Editing a minibinder against a universal stress protein

The target is a universal stress protein from Cystobacterineae.

Target sequence: MKKILVAVDGSGPSMVAARLALELARATGATLTAAYSVAPLVVPGEVAFPVMSDLLAAEQTRGQAVLEDVVKALGAPDVRTLLLSGSPAERLAEVATQDEYDLVVVGSRGRNAVARVLLGSVADRLMHICTRPVLVAR

Starting binder sequence: MRLSVKYKGLRIEMEEFPNFTTVTIKFKDKEKVKYFNSTKEALKFVFDVIKRAKEYDFDVEEILEEFQ

The two are predicted to dock like this:
Amino acid sequence: MKKILVAVDGSGPSMVAARLALELARATGATLTAAYSVAPLVVPGEVAFPVMSDLLAAEQTRGQAVLEDVVKALGAPDVRTLLLSGSPAERLAEVATQDEYDLVVVGSRGRNAVARVLLGSVADRLMHICTRPVLVAR
Amino acid sequence: MRLSVKYKGLRIEMEEFPNFTTVTIKFKDKEKVKYFNSTKEALKFVFDVIKRAKEYDFDVEEILEEFQ
Repeated sequence: MKKILVAVDGSGPSMVAARLALELARATGATLTAAYSVAPLVVPGEVAFPVMSDLLAAEQTRGQAVLEDVVKALGAPDVRTLLLSGSPAERLAEVATQDEYDLVVVGSRGRNAVARVLLGSVADRLMHICTRPVLVAR
Repeated sequence: MRLSVKYKGLRIEMEEFPNFTTVTIKFKDKEKVKYFNSTKEALKFVFDVIKRAKEYDFDVEEILEEFQ
């Protein structure tokens, strides 16, 4: 095992997944990359392009901040970060295949899920579409 | 702690209980359950199964036979 990808969104469940992924990376000698995907903008067709540009920039800034916070919380400055754009599950599956990740790690829930949800939409979708091994941590 | 792994036709479920941890491996119509005294050993086993499945292009039946 050489390359591990973990999806993060700043939530508690994503941090559980990130800590498990780091433990695995250390035990196997693999590199760990933490990825955040900026979801597609869904704006009314009447919204001006400068407003759309501001919304995108704000989401990218938040994503970068989440990635920085994750690396700090892990206490592991060698963890790589990757800022993606697009639907999270689709982009993660695509990157995992194109960049030959050996394992994709995700939390069972994201930042918008309630506590007793067994499997969030990103994790569920990734389990269906990703051709690389997917580990869902709870 | 609980985790689920999916890779092609391979499914792995690990569940931690107060006194033991279980790992269930499912492939095709076969299912095996293995018990561990520690979650660390269970995790090591799960990752070894993933590694073998990737390296040997799904020689999972050999893996299951080792745990009879």

Every structure and outcome here is a prediction, and none rests on a binding measurement.

The first design, p.Tyr7Met + p.Leu43Met, ranks far lower than the start. In the starting binder, Tyr7 on the first strand lies against the target's Arg132 and Pro133, while Leu43 on the first helix grazes target Leu20. The edited binder cannot be placed with confidence, so contacts cannot show which edit does the damage. The start remains the working design.

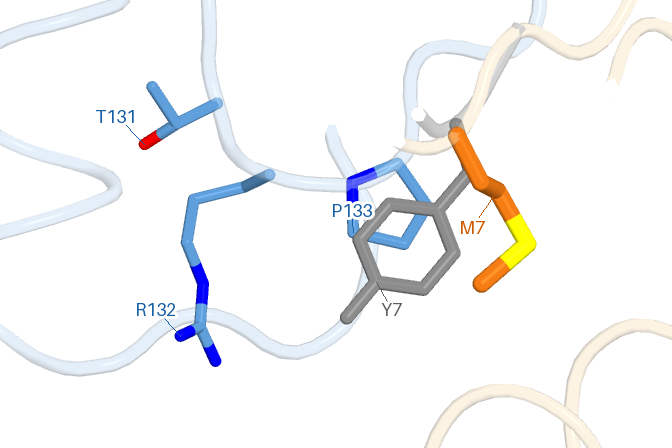
The binder's p.Tyr7Met edit near target Thr131, Arg132 and Pro133, with the old side chain gray, the new one orange and target residues blue. Only one of the repeated predictions is pictured each time, with dashes for its possible hydrogen bonds; a bond that most other predictions lack is treated as absent in the text.

With p.Arg2Phe + p.Leu3Tyr + p.Tyr7Asn, the design ranks far lower. Originally, binder Arg2, in the opening loop, shares a backbone hydrogen bond with target Arg138, and binder Leu3, on the first strand, touches target Leu135. The binder now sits differently: neither position holds a stable contact, and its Asn7 only brushes target Thr131.

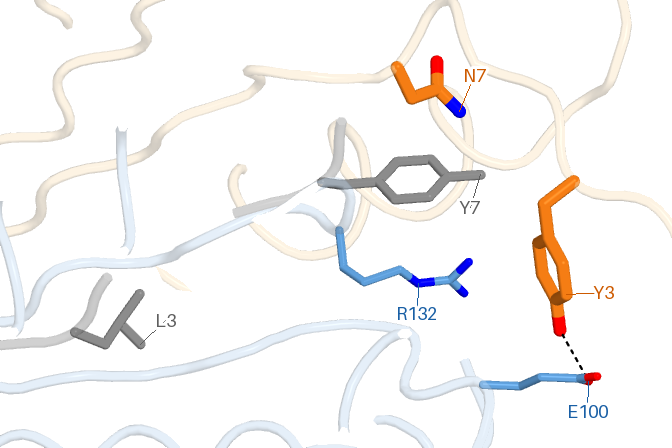
The p.Tyr7Asn + p.Leu3Tyr edits with target Glu100 and Arg132, the old binder overlaid on the new pose.

The pair p.Leu3Arg + p.Tyr7Phe also ranks far lower. No reliable pose emerges. Placing charged arginine where leucine met the target's nonpolar Leu135 is a plausible cause, though losing the hydroxyl of binder Tyr7 may matter too.

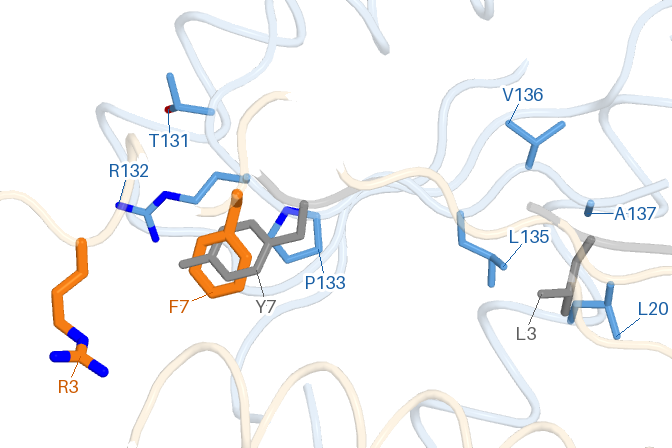
The p.Tyr7Phe + p.Leu3Arg edits with target Leu20, Arg132, Pro133 and Leu135.

Next, p.Ser4Asp + p.Val5Trp ranks lower. The binder's first strand slips along the target's strand, so position 4 pairs its backbone with target Val134 instead of Val136. Binder Val5 rested on target Leu135, whereas Trp5 reaches target Thr131, Arg132 and Pro133. Tryptophan may be too bulky for the original site.

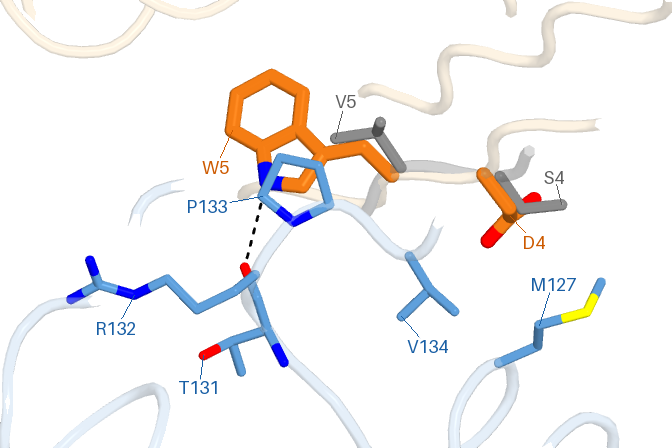
The p.Ser4Asp + p.Val5Trp edits with target Met127, Arg132, Pro133 and Val134, the old binder overlaid on the new pose.

The single edit p.Lys6Tyr ranks higher and gives a new working design. On the first strand, the binder's lysine touched target Met127 and paired its backbone with target Val134. Tyrosine keeps both contacts and, while giving up a hydrogen bond to the Met127 backbone, adds packing against target Val136 and a hydrogen bond to target Arg138. A ring probably covers this nonpolar patch better than a flexible, charged chain.

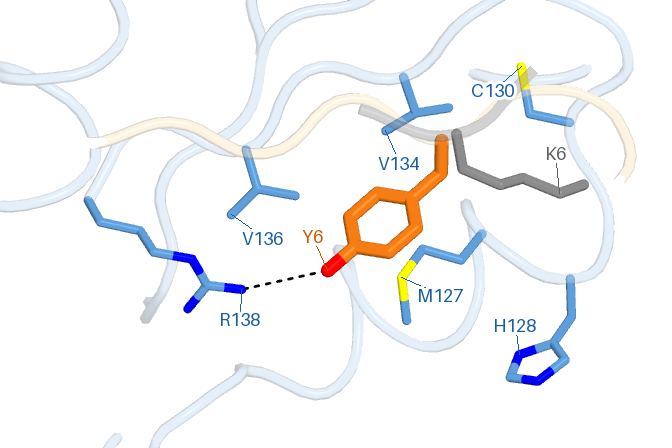
The p.Lys6Tyr edit with target Met127, Val134, Val136 and Arg138.

From there, p.Met1Leu + p.Tyr6Trp ranks lower. Either residue at the binder's tip touches target Leu20. Binder Trp6 still meets target Met127 but loses Val136 and Arg138, hinting that the larger ring fits less well, although the edits are not tested apart.

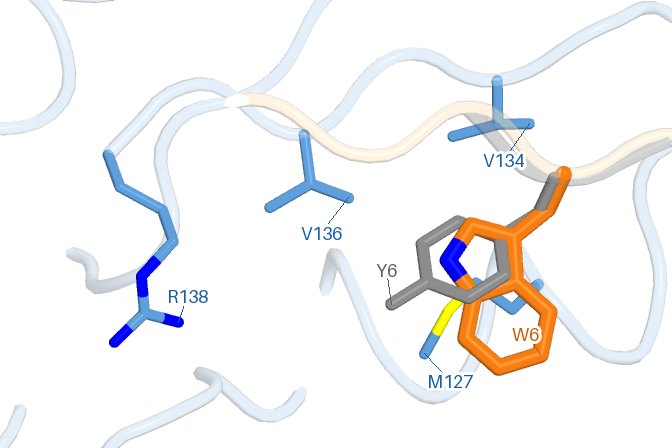
The p.Tyr6Trp edit with target Met127, Val134, Val136 and Arg138.

On its own, p.Leu43Asn lowers the ranking. The binder's leucine only just reached target Leu24; asparagine makes no lasting contact, and binder Met1 lets go of target Leu20. A polar side chain probably suits this greasy edge poorly, and asparagine also tends to weaken helices.

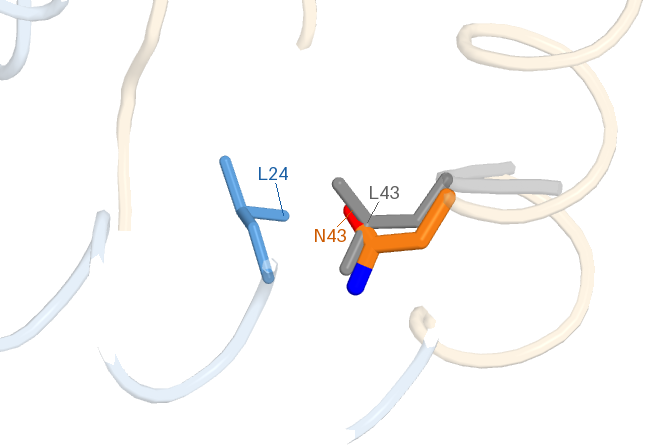
The p.Leu43Asn edit with target Leu24.

The ranking stays about level with p.Tyr6His. Histidine retains the contact with target Met127 and the backbone bond to target Val134, but not the links to Val136 and Arg138. Those two therefore seem dispensable, and their loss alone would not explain the tryptophan design. A modestly sized ring may be what counts.

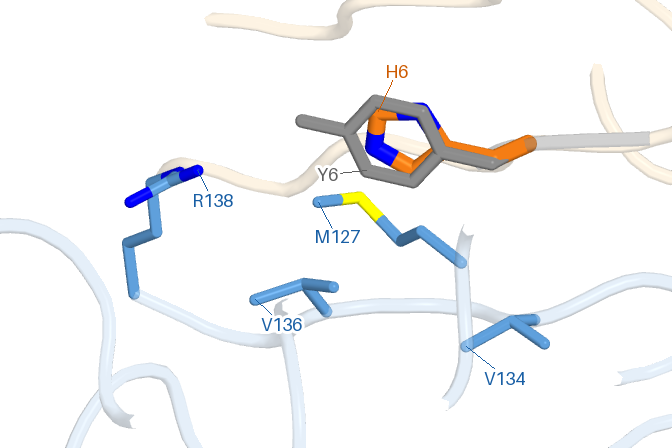
The p.Tyr6His edit with target Met127, Val134, Val136 and Arg138.

Combining p.Val5Asn + p.Tyr6Phe sends the design far lower. The binder adopts another pose, in which neither residue stays in touch with the target. Asparagine is the likelier culprit, since it brings a polar amide to where valine lay against target Leu135.

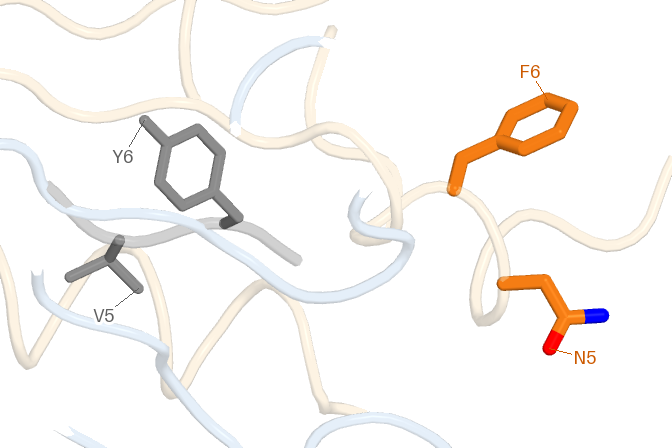
The p.Tyr6Phe + p.Val5Asn edits, the old binder overlaid on the new pose, with no target residue near enough to draw.

The design with p.Arg2Asn + p.Ser4Asp + p.Val5Ile ranks higher, and all three edits carry forward. Binder Asn2 keeps the backbone bond to target Arg138 while removing a nearby positive charge. Binder Asp4 stays paired with target Val136 and forms a salt bridge to Arg138, which the binder's second strand now also engages through Met14 and Glu15. Binder Ile5 sits on target Leu135 as valine did. Better charge matching around Arg138 plausibly outweighs a lost salt bridge between binder Lys54 and target Asp102, but no edit can take sole credit.

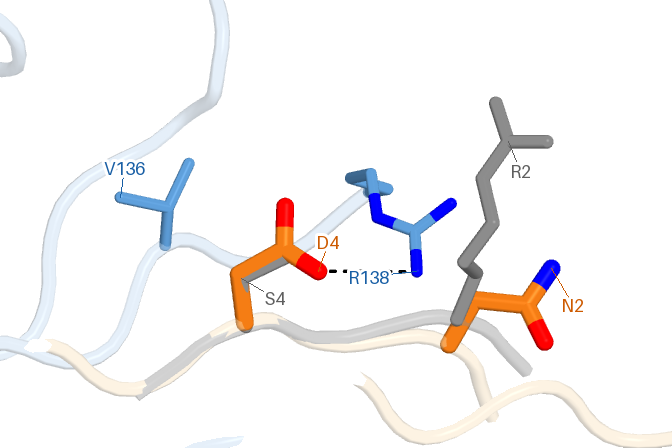
The p.Ser4Asp + p.Arg2Asn edits with target Val136 and Arg138.

After p.Asn2Leu, the design ranks lower. Leucine merely skims target Leu20 and Arg138, without asparagine's backbone bond, and binder Met14 and Glu15 lose their links to that arginine too. Asparagine and arginine both held the bond, so a polar residue may help this loop sit properly.

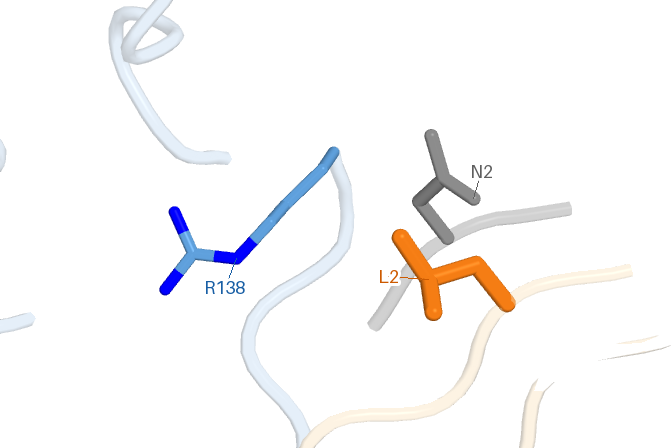
The p.Asn2Leu edit with target Arg138.

The combination p.Leu3Tyr + p.Leu43Phe + p.Ile50Met ranks far lower. Binder Tyr3 still meets target Leu20 and Leu135, and on the binder's helix, Met50 keeps target Pro133 while Phe43 extends from target Leu24 to Leu20 and Leu135. These contacts do not explain the drop. Crowding is possible, since binder Met1, Asp4 and Met14 each give up a contact.

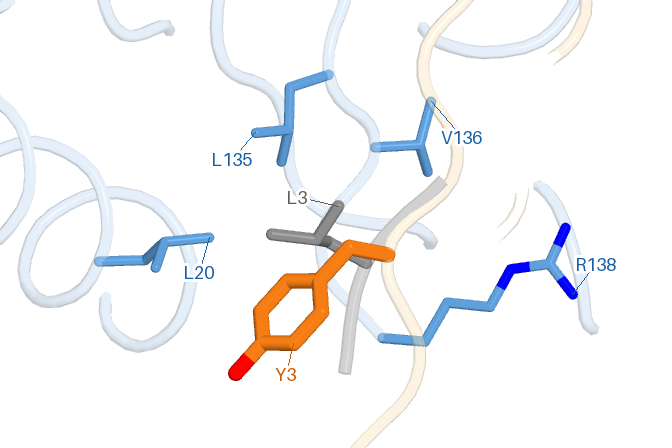
The p.Leu3Tyr edit with target Leu20, Leu135, Val136 and Arg138.

With p.Leu3Met + p.Ile5Met + p.Tyr7Gln, the ranking is again far lower. The binder moves to a different pose, where positions 3 and 5 leave target Leu135, and position 7 trades target Arg132 and Pro133 for a faint touch on Met127 and His128. Flexible side chains may anchor the strand less well than branched or aromatic ones.

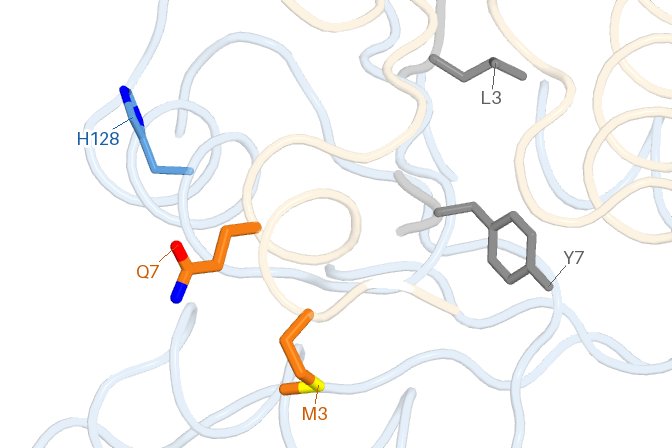
The p.Tyr7Gln + p.Leu3Met edits with target His128, the old binder overlaid on the new pose.

The pair p.Leu3Phe + p.Glu15Asp ranks higher and joins the working design. Binder Phe3 keeps leucine's contacts with target Leu20 and Leu135 and adds a hydrogen bond from its backbone to target Arg138. Binder Asp15 preserves the salt bridge to that arginine with a shorter side chain. Elsewhere, binder Met1 reaches target Leu24, and binder Lys54 regains its bridge to target Asp102. The fit seems snugger, and either edit could be responsible.

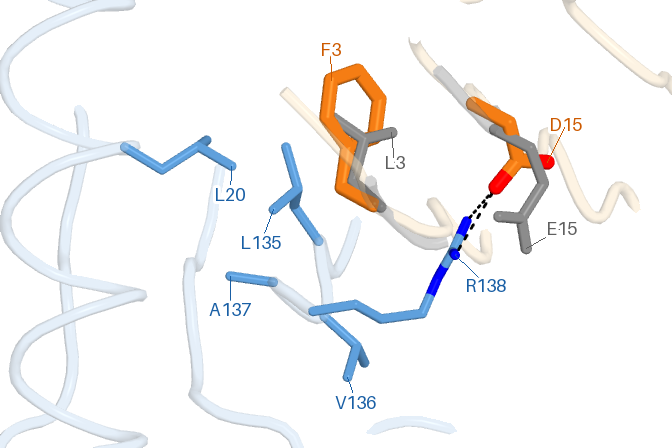
The p.Leu3Phe + p.Glu15Asp edits with target Leu20, Leu135 and Arg138.

Applying p.Asn2Arg + p.Phe3Gly + p.Phe47Met lowers the ranking. Binder Arg2 puts positive charge back beside target Arg138, and Gly3 has no side chain to cover target Leu20 and Leu135. On the binder's helix, Met47 loses phenylalanine's contact with target Leu24. Any of these could contribute.

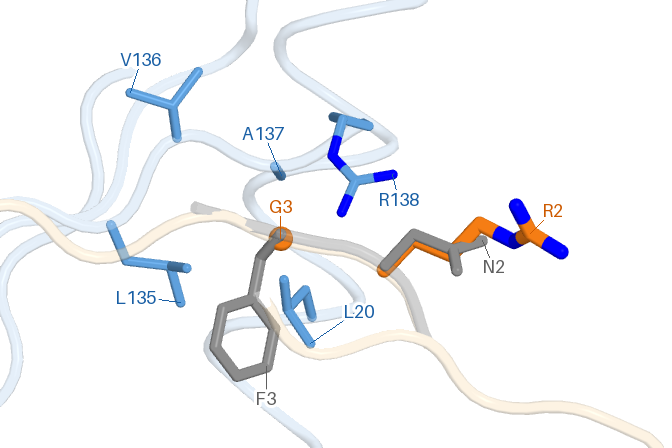
The p.Phe3Gly + p.Asn2Arg edits with target Leu20, Leu135 and Arg138.

The edit p.Tyr6Phe leaves the ranking essentially unchanged, and the working design keeps tyrosine. Both residues lie against target Met127 and Val136 and share a backbone bond with Val134. The hydroxyl appears unnecessary here, which adds to the suspicion that asparagine caused the earlier fall of p.Val5Asn + p.Tyr6Phe.

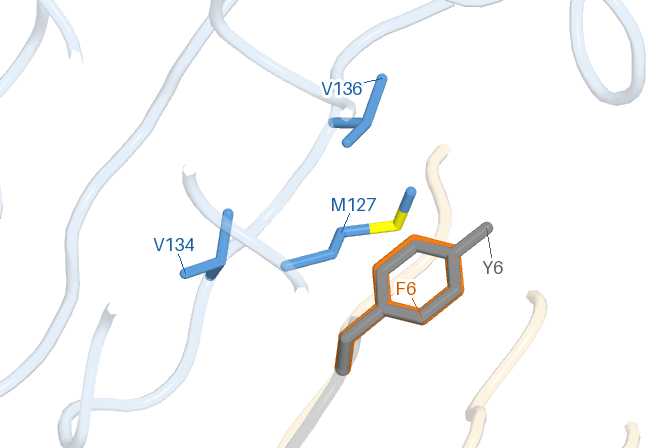
The p.Tyr6Phe edit with target Met127, Val134 and Val136.

The best design overall carries p.Arg2Asn + p.Leu3Phe + p.Ser4Asp + p.Val5Ile + p.Lys6Tyr + p.Glu15Asp. It ranks far higher than the start, and its interface is predicted with confidence.

Final binder sequence: MNFDIYYKGLRIEMDEFPNFTTVTIKFKDKEKVKYFNSTKEALKFVFDVIKRAKEYDFDVEEILEEFQ

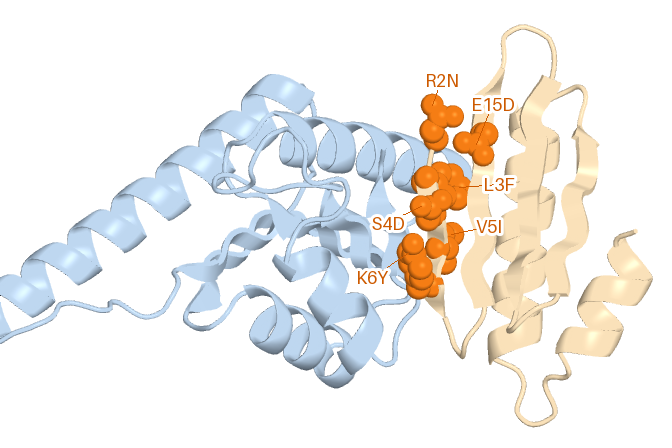
The final complex, with the target pale blue, the binder pale orange and side chains that differ from the start as orange spheres.

The predictions favor a binder whose positions 2, 4 and 6 pair their backbones with target Arg138, Val136 and Val134. Nonpolar side chains support that pairing: binder Phe3 and Ile5 cover target Leu135, with Phe3 also reaching Leu20, while binder Leu43 and Phe47 meet target Leu24. Binder position 6 does best with a single ring over target Met127, whether tyrosine, histidine or phenylalanine. Binder Tyr7 and Ile50 stay against target Pro133, though neither is tested alone. Around target Arg138, the favored set is a neutral, polar Asn2 with acidic residues at binder positions 4 and 15.

The predictions disfavor leucine at binder position 2 and asparagine at 43. With less certainty, because these edits come in groups, they also argue against positive charge near target Arg138, and against arginine, tyrosine or glycine at binder position 3, asparagine or tryptophan at 5, methionine at both 3 and 5, tryptophan at 6, and replacing Tyr7.